# Mutating a nanobody against a virulence factor domain-containing protein

Target, a virulence factor domain-containing protein (possibly one domain of it): MINIKIMYWKEIPVQILVEDSCIKRSVELDQRFQQAVDSIAMFDGSMGTDAYLDGWQWIESKSNMTLEIAIDKLTKYYNEGVPDNFVSNIRDQIKNGSRNESPGSIEKWINHDKPI

Starting nanobody, numbered sequentially along the chain: QVQLQESGGGLVQPGGSLRLSCAASGSIFYFIAMGWYRQTPGNQRELVATITFAGTTYYADSLKGRFTISRENAENTVYLQMNSLKPEDTAIYYCKYAPVTDDVPLSRYWGQGTQVTVSS

Predicted complex (target, then binder):
Amino acid sequence: MINIKIMYWKEIPVQILVEDSCIKRSVELDQRFQQAVDSIAMFDGSMGTDAYLDGWQWIESKSNMTLEIAIDKLTKYYNEGVPDNFVSNIRDQIKNGSRNESPGSIEKWINHDKPI
Amino acid sequence: QVQLQESGGGLVQPGGSLRLSCAASGSIFYFIAMGWYRQTPGNQRELVATITFAGTTYYADSLKGRFTISRENAENTVYLQMNSLKPEDTAIYYCKYAPVTDDVPLSRYWGQGTQVTVSS
């Protein structure tokens, strides 16, 4: 049994932490996710306010996968699965009032099953 | 638990410079996004500068050109270089890390603050 933590800024995933009784391993997702956070925070007015800093959270879950398998599957799920245009999609949602800021909301744009 | 320690404050004459630092210890931070804030007596804390995980910086409009935020990822430390200091910059300066882990209220991840006093 391993513990999995995914770091989000609002709906945008940026980092994966996996831990068991022995070791803890952290992996950053592709740079495009952090760049998306900066871009959206500028666009939605969060940058320079408490909303930017308050938008960060860990989402925890558990898994029976091994630590190495969990890291491999989760990084591929986000890095390869999130469409290249997801930042434009979020901006469109902001403009039309349909944005869901909750962690997990952009995963509907990934056409693979989540490994956890 | 996360502990934040600000340092580098002190007394300086108008036009002088100070470099503040904020070091995080205790809990493991898996990314570094920080803000520097300042507070004068009787007022709320105001944002001074933010540095994002990707390294993008933001400054309050009244401070542009005089202050520089930077970070040293290997040491989980963020710096605020303050130049051309004015008496109105006199305040207690606090740092705030994001994210806040576990069930600790966000306000508990403020440091104790470091006093900056600008006077002749």
């Amino acid at each position: 049994m391993i513990n999995i933590k995914i770091m989000y800024w609002k709906e945008i995933p940026v980092q994966i932490l996996v831990e068991d009784s022995c070791i803890k391993r952290s992996v950053e997702l592709d740079q495009r996710f952090q760049q998306a956070v900066d871009s959206i925070a500028m666009f939605d007015g969060s940058m320079g306010t408490d909303a930017y800093l308050d938008g960060w959270q860990w989402i925890e879950s558990k898994s029976n996968m091994t630590l190495e398998i969990a890291i491999d599957k989760l990084t591929k799920y986000y890095n390869e699965g999130v469409p290249d245009n997801f930042v434009s999609n979020i901006r469109d949602q902001i403009k039309n009032g349909s944005r869901n800021e909750s962690p997990g909301s952009i995963e509907k744009w990934i056409n693979h099953d989540k490994p956890i | 638990q996360v502990q934040l320690q600000e340092s580098g404050g002190g007394l300086v004459q108008p036009g002088g410079s100070l470099r503040l630092s904020c070091a995080a210890s205790g809990s493991i931070f898996y990314f570094i996004a920080m803000g520097w804030y300042r507070q004068t007596p009787g007022n709320q804390r105001e944002l001074v500068a933010t540095i994002t995980f990707a390294g993008t910086t933001y400054y309050a409009d009244s401070l542009k050109g005089r202050f520089t935020i930077s970070r040293e990822n290997a040491e989980n430390t963020v710096y605020l270089q303050m130049n051309s200091l004015k008496p109105e910059d006199t305040a207690i300066y606090y740092c705030k890390y994001a994210p806040v882990t576990d069930d600790v209220p966000l306000s508990r991840y403020w440091g104790q603050g470091t006093q900056v006093t600008v006077s002749s």

All structures and outcomes here are computed, not measured, and real binding may differ.

## Variant 1: F53S + V104D + R108P

Phe53 in the nanobody's CDR2 rests against target Glu28 and Gln34, while CDR3's Val104 and Arg108 make no lasting contact. The mutations are predicted to diminish binding, so the starting design remains the current lead. No reliable pose emerges, though losing the aromatic ring is a plausible cause.

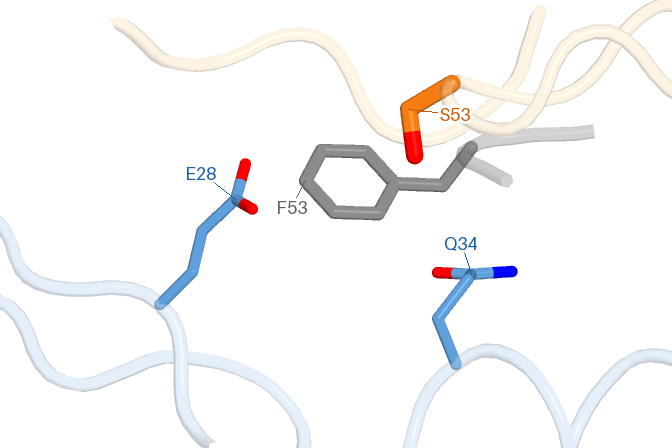
F53S beside target Glu28 and Gln34, with the old side chain gray, the new one orange and target residues blue. Each close-up shows one of several predicted models, with close polar atoms joined by dashes; the text counts only contacts that most of the models share.

## Variant 2: A54L + P99L

CDR2's Ala54 grazes target Asp38, and CDR3's Pro99 sits against target Met7 and Trp58. This pair is predicted to boost binding and is carried forward. Leu54 reaches Gln34 and Gln35 on a target helix, while Leu99 loses contact. Binder Arg108 gains hydrogen bonds to the target backbone, and binder Tyr30 meets target Met7. Better helix coverage, a rearranged CDR3 or both could be responsible.

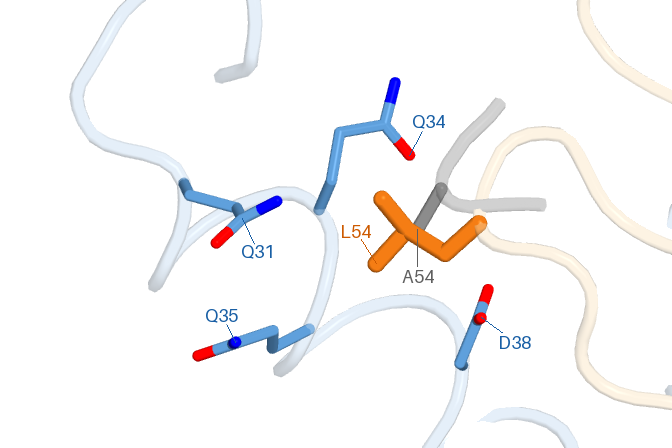
A54L with target Gln31, Gln34, Gln35 and Asp38.

## Variant 3: T56Y + R108G

CDR2's Thr56 hydrogen-bonds to target Asp38. Binder Arg108 bonds to the backbone of target Leu53 and Asp54 and forms a salt bridge with the latter. Predicted binding diminishes, and both mutations are dropped. Tyr56 touches Asp38 without the hydrogen bond and Gly108 makes no contact, so either polar loss may contribute.

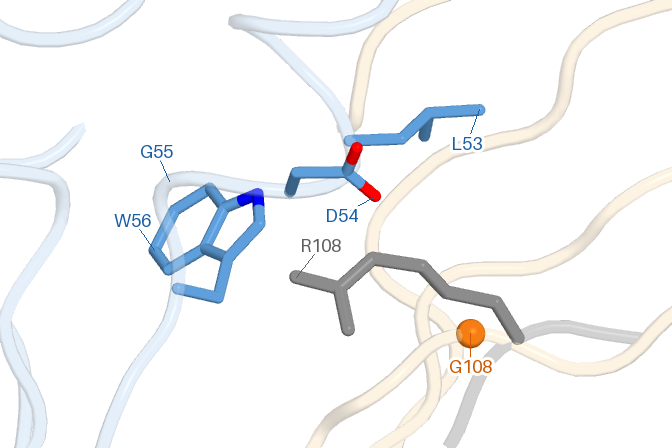
R108G with target Leu53, Asp54, Gly55 and Trp56.

## Variant 4: Y58Q + A98L

CDR2's Tyr58 lies over target Met42, Met47 and Gly48, and CDR3's Ala98 brushes target Leu53. The variant is expected to diminish binding and is set aside. Leu98 meets target Leu53 and Trp56, but Gln58 loses Met42 and binder Arg108 loses a hydrogen bond. The methionines may prefer a ring to a flexible amide.

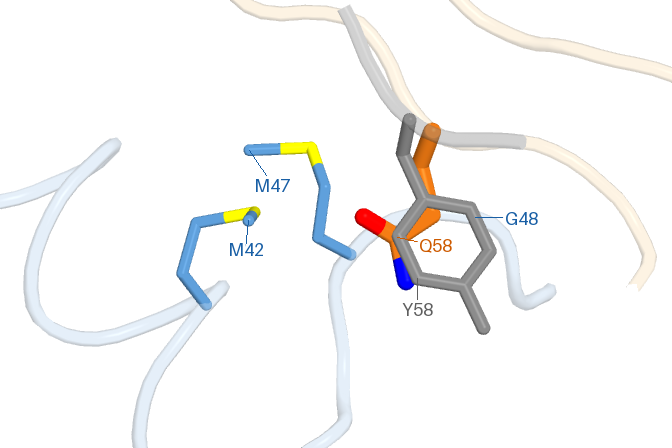
Y58Q with target Met42, Met47 and Gly48.

## Variant 5: F53Y + Y58P

Binder Phe53 contacts target Gln34, and binder Tyr58 covers the methionine patch. Together the mutations sharply diminish predicted binding, so the current lead stands. The complex cannot be placed with confidence. Proline removes both the aromatic ring and a backbone NH, which could distort CDR2.

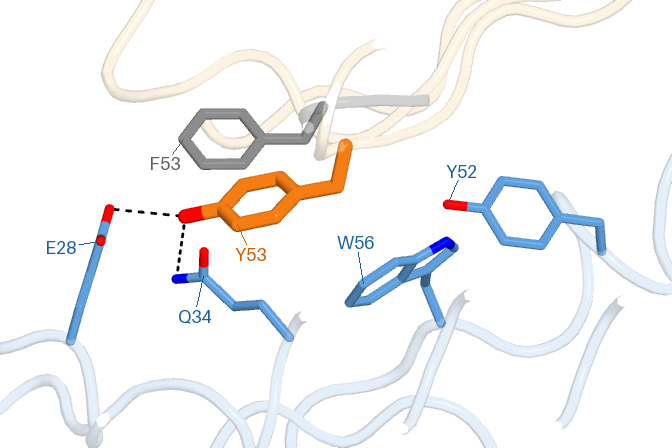
F53Y with target Glu28, Gln34, Tyr52 and Trp56.

## Variant 6: M34A + V104D + R108P

CDR1's Met34 and CDR3's Val104 have no stable contacts, whereas binder Arg108 holds target Leu53 and Asp54. A large boost in binding is predicted, making this the current lead. Ala34 and Pro108 only skim the target, Asp104 stays clear, and binder Ala98 gains target Trp56. These contacts hardly explain the gain. A smaller residue 34, normally buried in a nanobody, may let the loops settle differently.

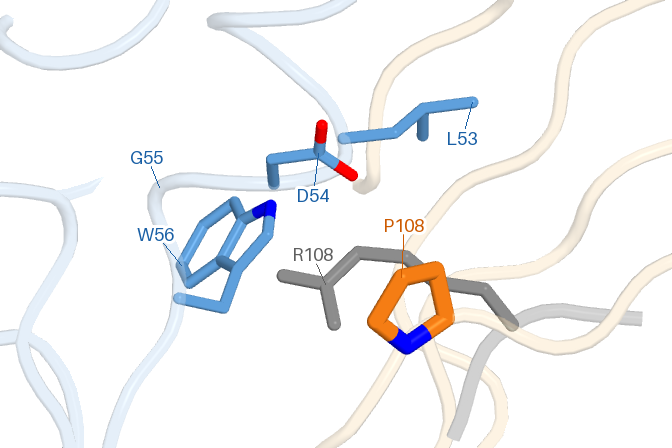
R108P with target Leu53, Asp54, Gly55 and Trp56.

## Variant 7: A34V + F53S + D104T

Binder Ala34 grazes target Leu53, binder Phe53 meets target Glu28 and Gln34, and binder Asp104 is free. Predicted binding diminishes greatly, and nothing is kept. Ser53 hydrogen-bonds to Gln34, while Val34 and Thr104 make only glancing contact. The lost ring or added bulk at 34 may be the cost.

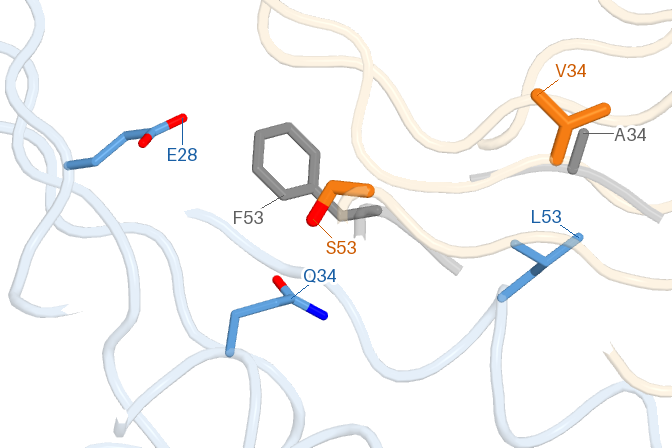
F53S and A34V with target Glu28, Gln34 and Leu53.

## Variant 8: K96L + D104G

CDR3's Lys96 forms salt bridges with target Asp50 and Asp54 and leans on target Leu53; binder Asp104 has no partner. The pair is predicted to diminish binding severely and is discarded. There is no dependable pose, but leucine cannot offset two negative charges, making Lys96 the likelier loss.

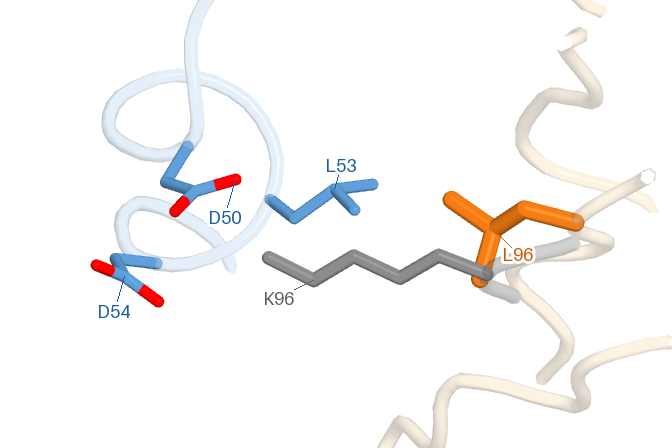
K96L with target Asp50, Leu53 and Asp54.

## Variant 9: A33L + L106S

CDR1's Ala33 touches target Tyr52, and CDR3's Leu106 lies along target Gln57 and Trp58. Predicted binding is essentially unchanged, so the current lead stays. The pose shifts: Leu33 adds target Leu53 and binder Thr56 adds target Met42, while Ser106 keeps only faint contact and binder Phe29 loses target Leu17 and Lys24. Gains and losses appear to cancel.

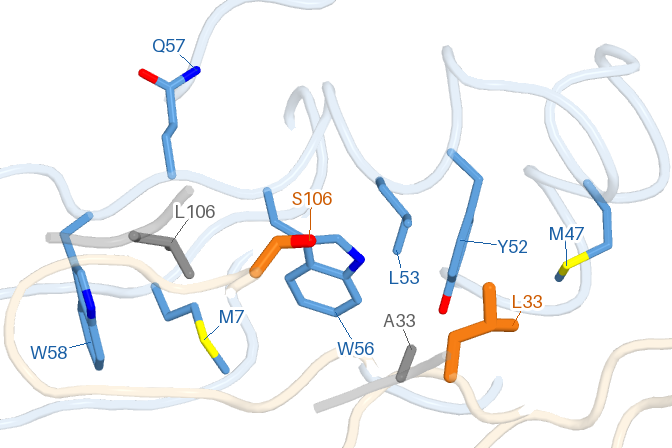
A33L and L106S with target residues including Tyr52, Leu53, Gln57 and Trp58.

## Variant 10: F29S + A34M + V100I

CDR1's Phe29 covers target Leu17, Lys24 and Ser26, binder Ala34 skims target Leu53, and CDR3's Val100 meets target Trp58. These mutations strongly diminish modelled binding and are dropped. Ile100 adds target Met7, but Ser29 and Met34 make no contact, and CDR2 loses some packing. As in variant 7, a larger residue 34 is a suspect.

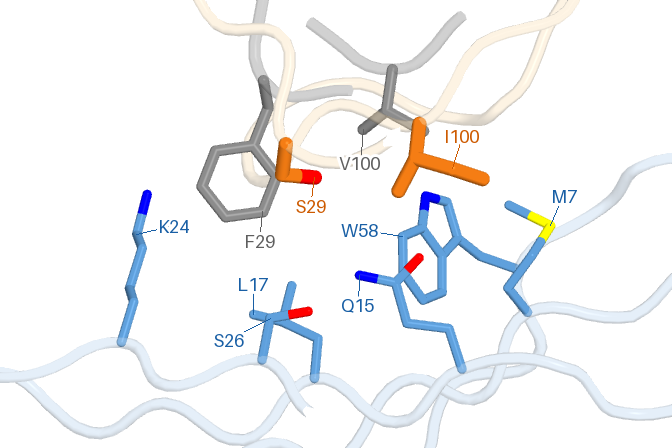
V100I and F29S with target Met7, Gln15, Leu17, Lys24, Ser26 and Trp58.

## Variant 11: T56N + Y58H

Binder Thr56 bonds to target Asp38, and binder Tyr58 covers target Met42, Met47 and Gly48. Binding is expected to hold about level, and neither mutation is adopted. Asn56 keeps the hydrogen bond and His58 keeps both methionines, suggesting that another small donor and another flat ring can serve.

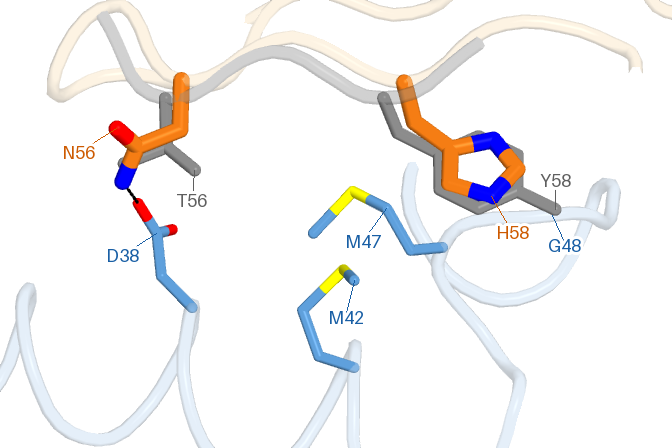
Y58H and T56N with target Asp38, Met42, Met47 and Gly48.

## Variant 12: F29S + Y30K + F53S

CDR1's Tyr30 hydrogen-bonds to target Gln15 and Ser26, next to binder Phe29's patch; binder Phe53 touches target Glu28 and Gln34. The prediction is diminished binding, leaving the current lead in place. Lys30 keeps Gln15 and forms a salt bridge with Glu28, but both serines largely disengage. Lost packing probably outweighs the new charge pair.

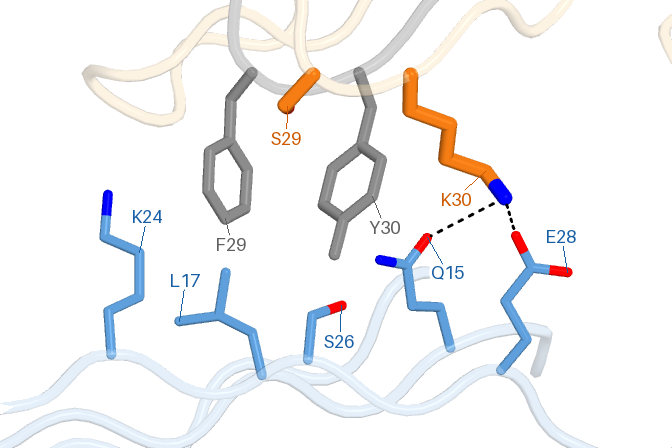
Y30K and F29S with target Gln15, Leu17, Lys24, Ser26 and Glu28.

## Variant 13: Y58L + V100T + D104R

Binder Tyr58 sits on the methionine patch, binder Val100 touches target Trp58, and binder Asp104 remains unpaired. Computed binding diminishes steeply, so the variant is dropped. Leu58 keeps the methionines but loses target Gly48, Thr100 still meets Trp58, and Arg104 stays free. Losing the ring may matter, though such small contact changes leave the size of the drop unexplained.

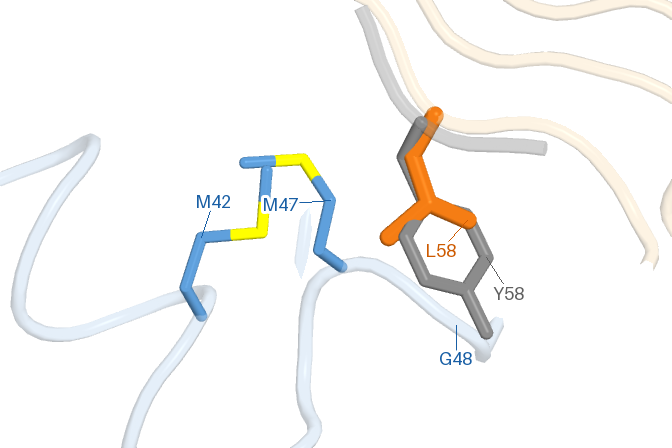
Y58L with target Met42, Met47 and Gly48.

## Variant 14: I32Y + T50F

CDR1's Ile32 nestles against target Met7 and Trp56, and CDR2's Thr50 against target Met47 and Tyr52. The pair is predicted to diminish binding greatly and is not kept. Yet contacts increase: Tyr32 bonds to target Gln15, and Phe50 reaches target Leu53. The rings may crowd sites already well filled.

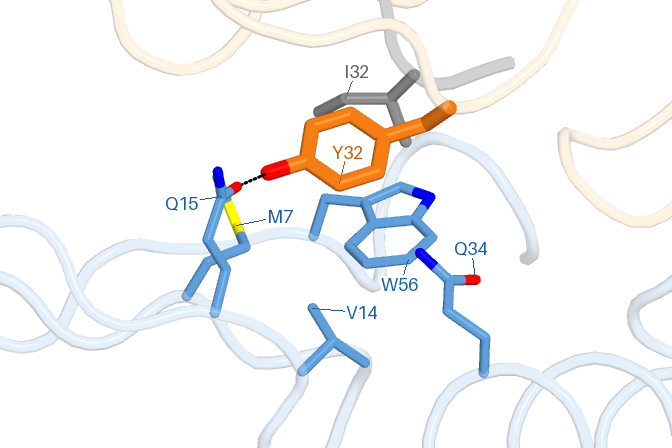
I32Y with target Met7, Val14, Gln15, Gln34 and Trp56.

## Variant 15: Y30K + A33G

Binder Tyr30 bonds to target Gln15 and Ser26, and binder Ala33 rests on target Tyr52. This variant boosts predicted binding and becomes the current lead. Lys30 again pairs with target Glu28, and Gly33 makes only light contact. New hydrogen bonds join binder Thr50 to the backbone of target Met47, and binder Phe53's backbone to target Tyr52. Both the salt bridge and the room left by glycine could help.

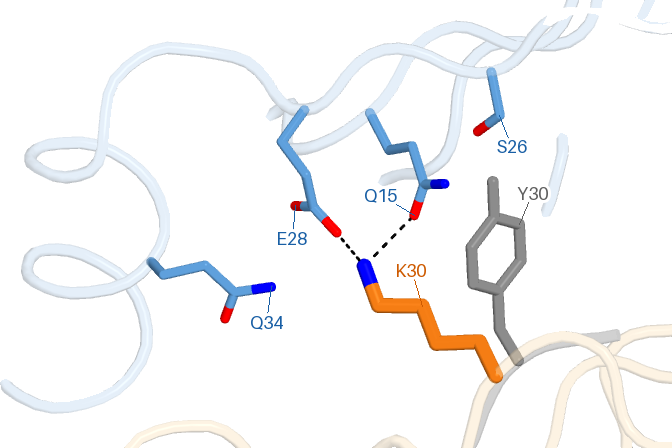
Y30K with target Gln15, Ser26, Glu28 and Gln34.

## Variant 16: T50G + F53M + D102L

Binder Thr50 holds target Met47 and Tyr52, binder Phe53 meets target Gln34 and Tyr52, and the backbone of CDR3's Asp102 bonds to target Lys24. Binding is predicted to diminish, so the current lead stands. Met53 and Leu102 retain their backbone bonds and add packing, but Gly50 loses all contact, making it a likely contributor.

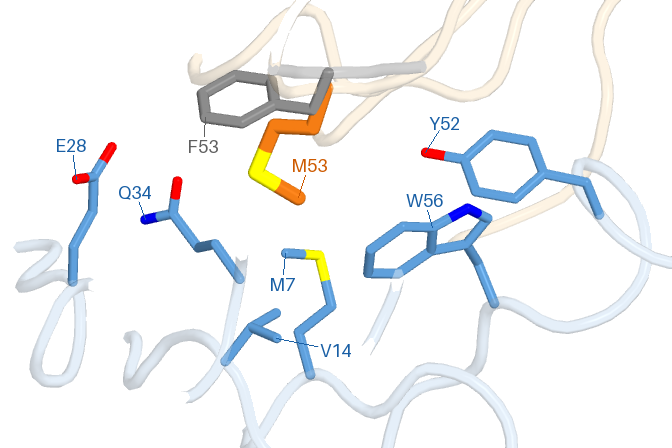
F53M with target Met7, Val14, Glu28, Gln34, Tyr52 and Trp56.

## Variant 17: T52V + F53N + L54I

CDR2's Thr52 hydrogen-bonds to target Asp38 and touches target Met47 and Tyr52, while binder Phe53 and Leu54 line the helix around target Gln34. Expected binding diminishes drastically, and all three are discarded. No trustworthy pose results. Valine lacks the hydroxyl for Asp38 and asparagine lacks the ring, so several contacts may fail together.

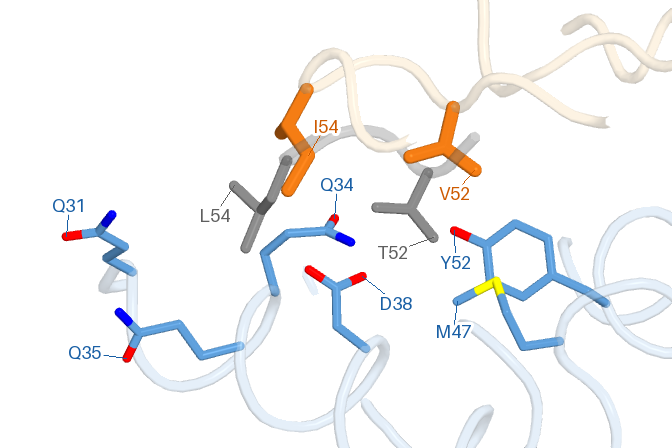
T52V and L54I with target Gln31, Gln34, Gln35, Asp38, Met47 and Tyr52.

## Variant 18: F29S + I32L + S107R

Binder Phe29 now touches only target Ser26, binder Ile32 meets target Met7 and Trp56, and CDR3's Ser107 is free. The mutations are predicted to boost binding and are kept. Leu32 preserves the packing and adds a backbone hydrogen bond to target Tyr52, while binder Phe53 gains target Val37 and Trp56. Ser29 and Arg107 make no lasting contact, so leucine's shape is the likeliest cause, though it is not tested alone.

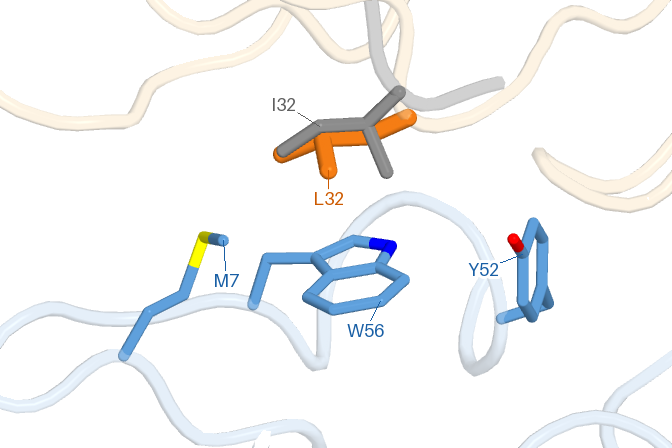
I32L with target Met7, Tyr52 and Trp56.

## What the predictions favor

Variant 18 is the best design, with predicted binding far above the start. It carries F29S + Y30K + I32L + A33G + M34A + A54L + P99L + V104D + S107R + R108P.

Final sequence: QVQLQESGGGLVQPGGSLRLSCAASGSISKFLGAGWYRQTPGNQRELVATITFLGTTYYADSLKGRFTISRENAENTVYLQMNSLKPEDTAIYYCKYALVTDDDPLRPYWGQGTQVTVSS

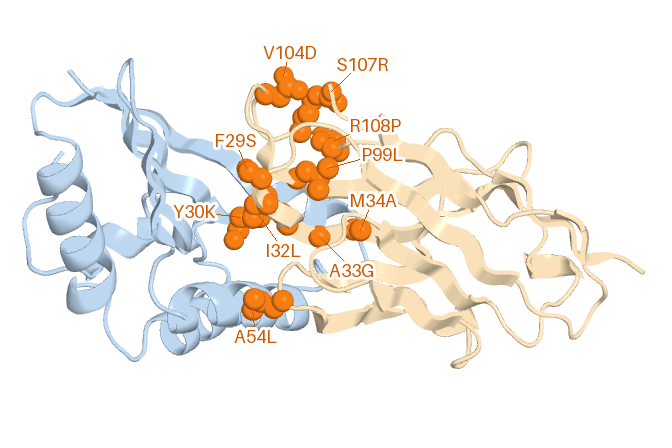
The final complex, with the target pale blue, the binder pale orange and mutated side chains as orange spheres.

The predictions favor a binder that answers the target's acidic residues. Binder Lys96 pairs with target Asp50 and Asp54, framework Tyr37 also bonds to Asp50, and binder Lys30 pairs with target Glu28. Small hydrogen-bond donors at binder positions 52 and 56 serve target Asp38, while binder Thr50 holds the backbone of target Met47.

Around these, well-fitted nonpolar side chains are favored. Binder Leu32, Phe53 and Leu106 all meet target Trp56, and binder Leu54 covers the helix at target Gln34 and Gln35. A ring at binder position 58 joins framework Leu47 over the target loop from Met47 to Thr49. The best designs also have alanine at binder position 34.

The predictions disfavor replacing binder Phe53 or Lys96, removing the aromatic ring at 58, enlarging residue 34, or placing aromatics at both 32 and 50. Extra contacts alone do not ensure a predicted gain. Because every variant combines mutations, each single-position preference remains an inference.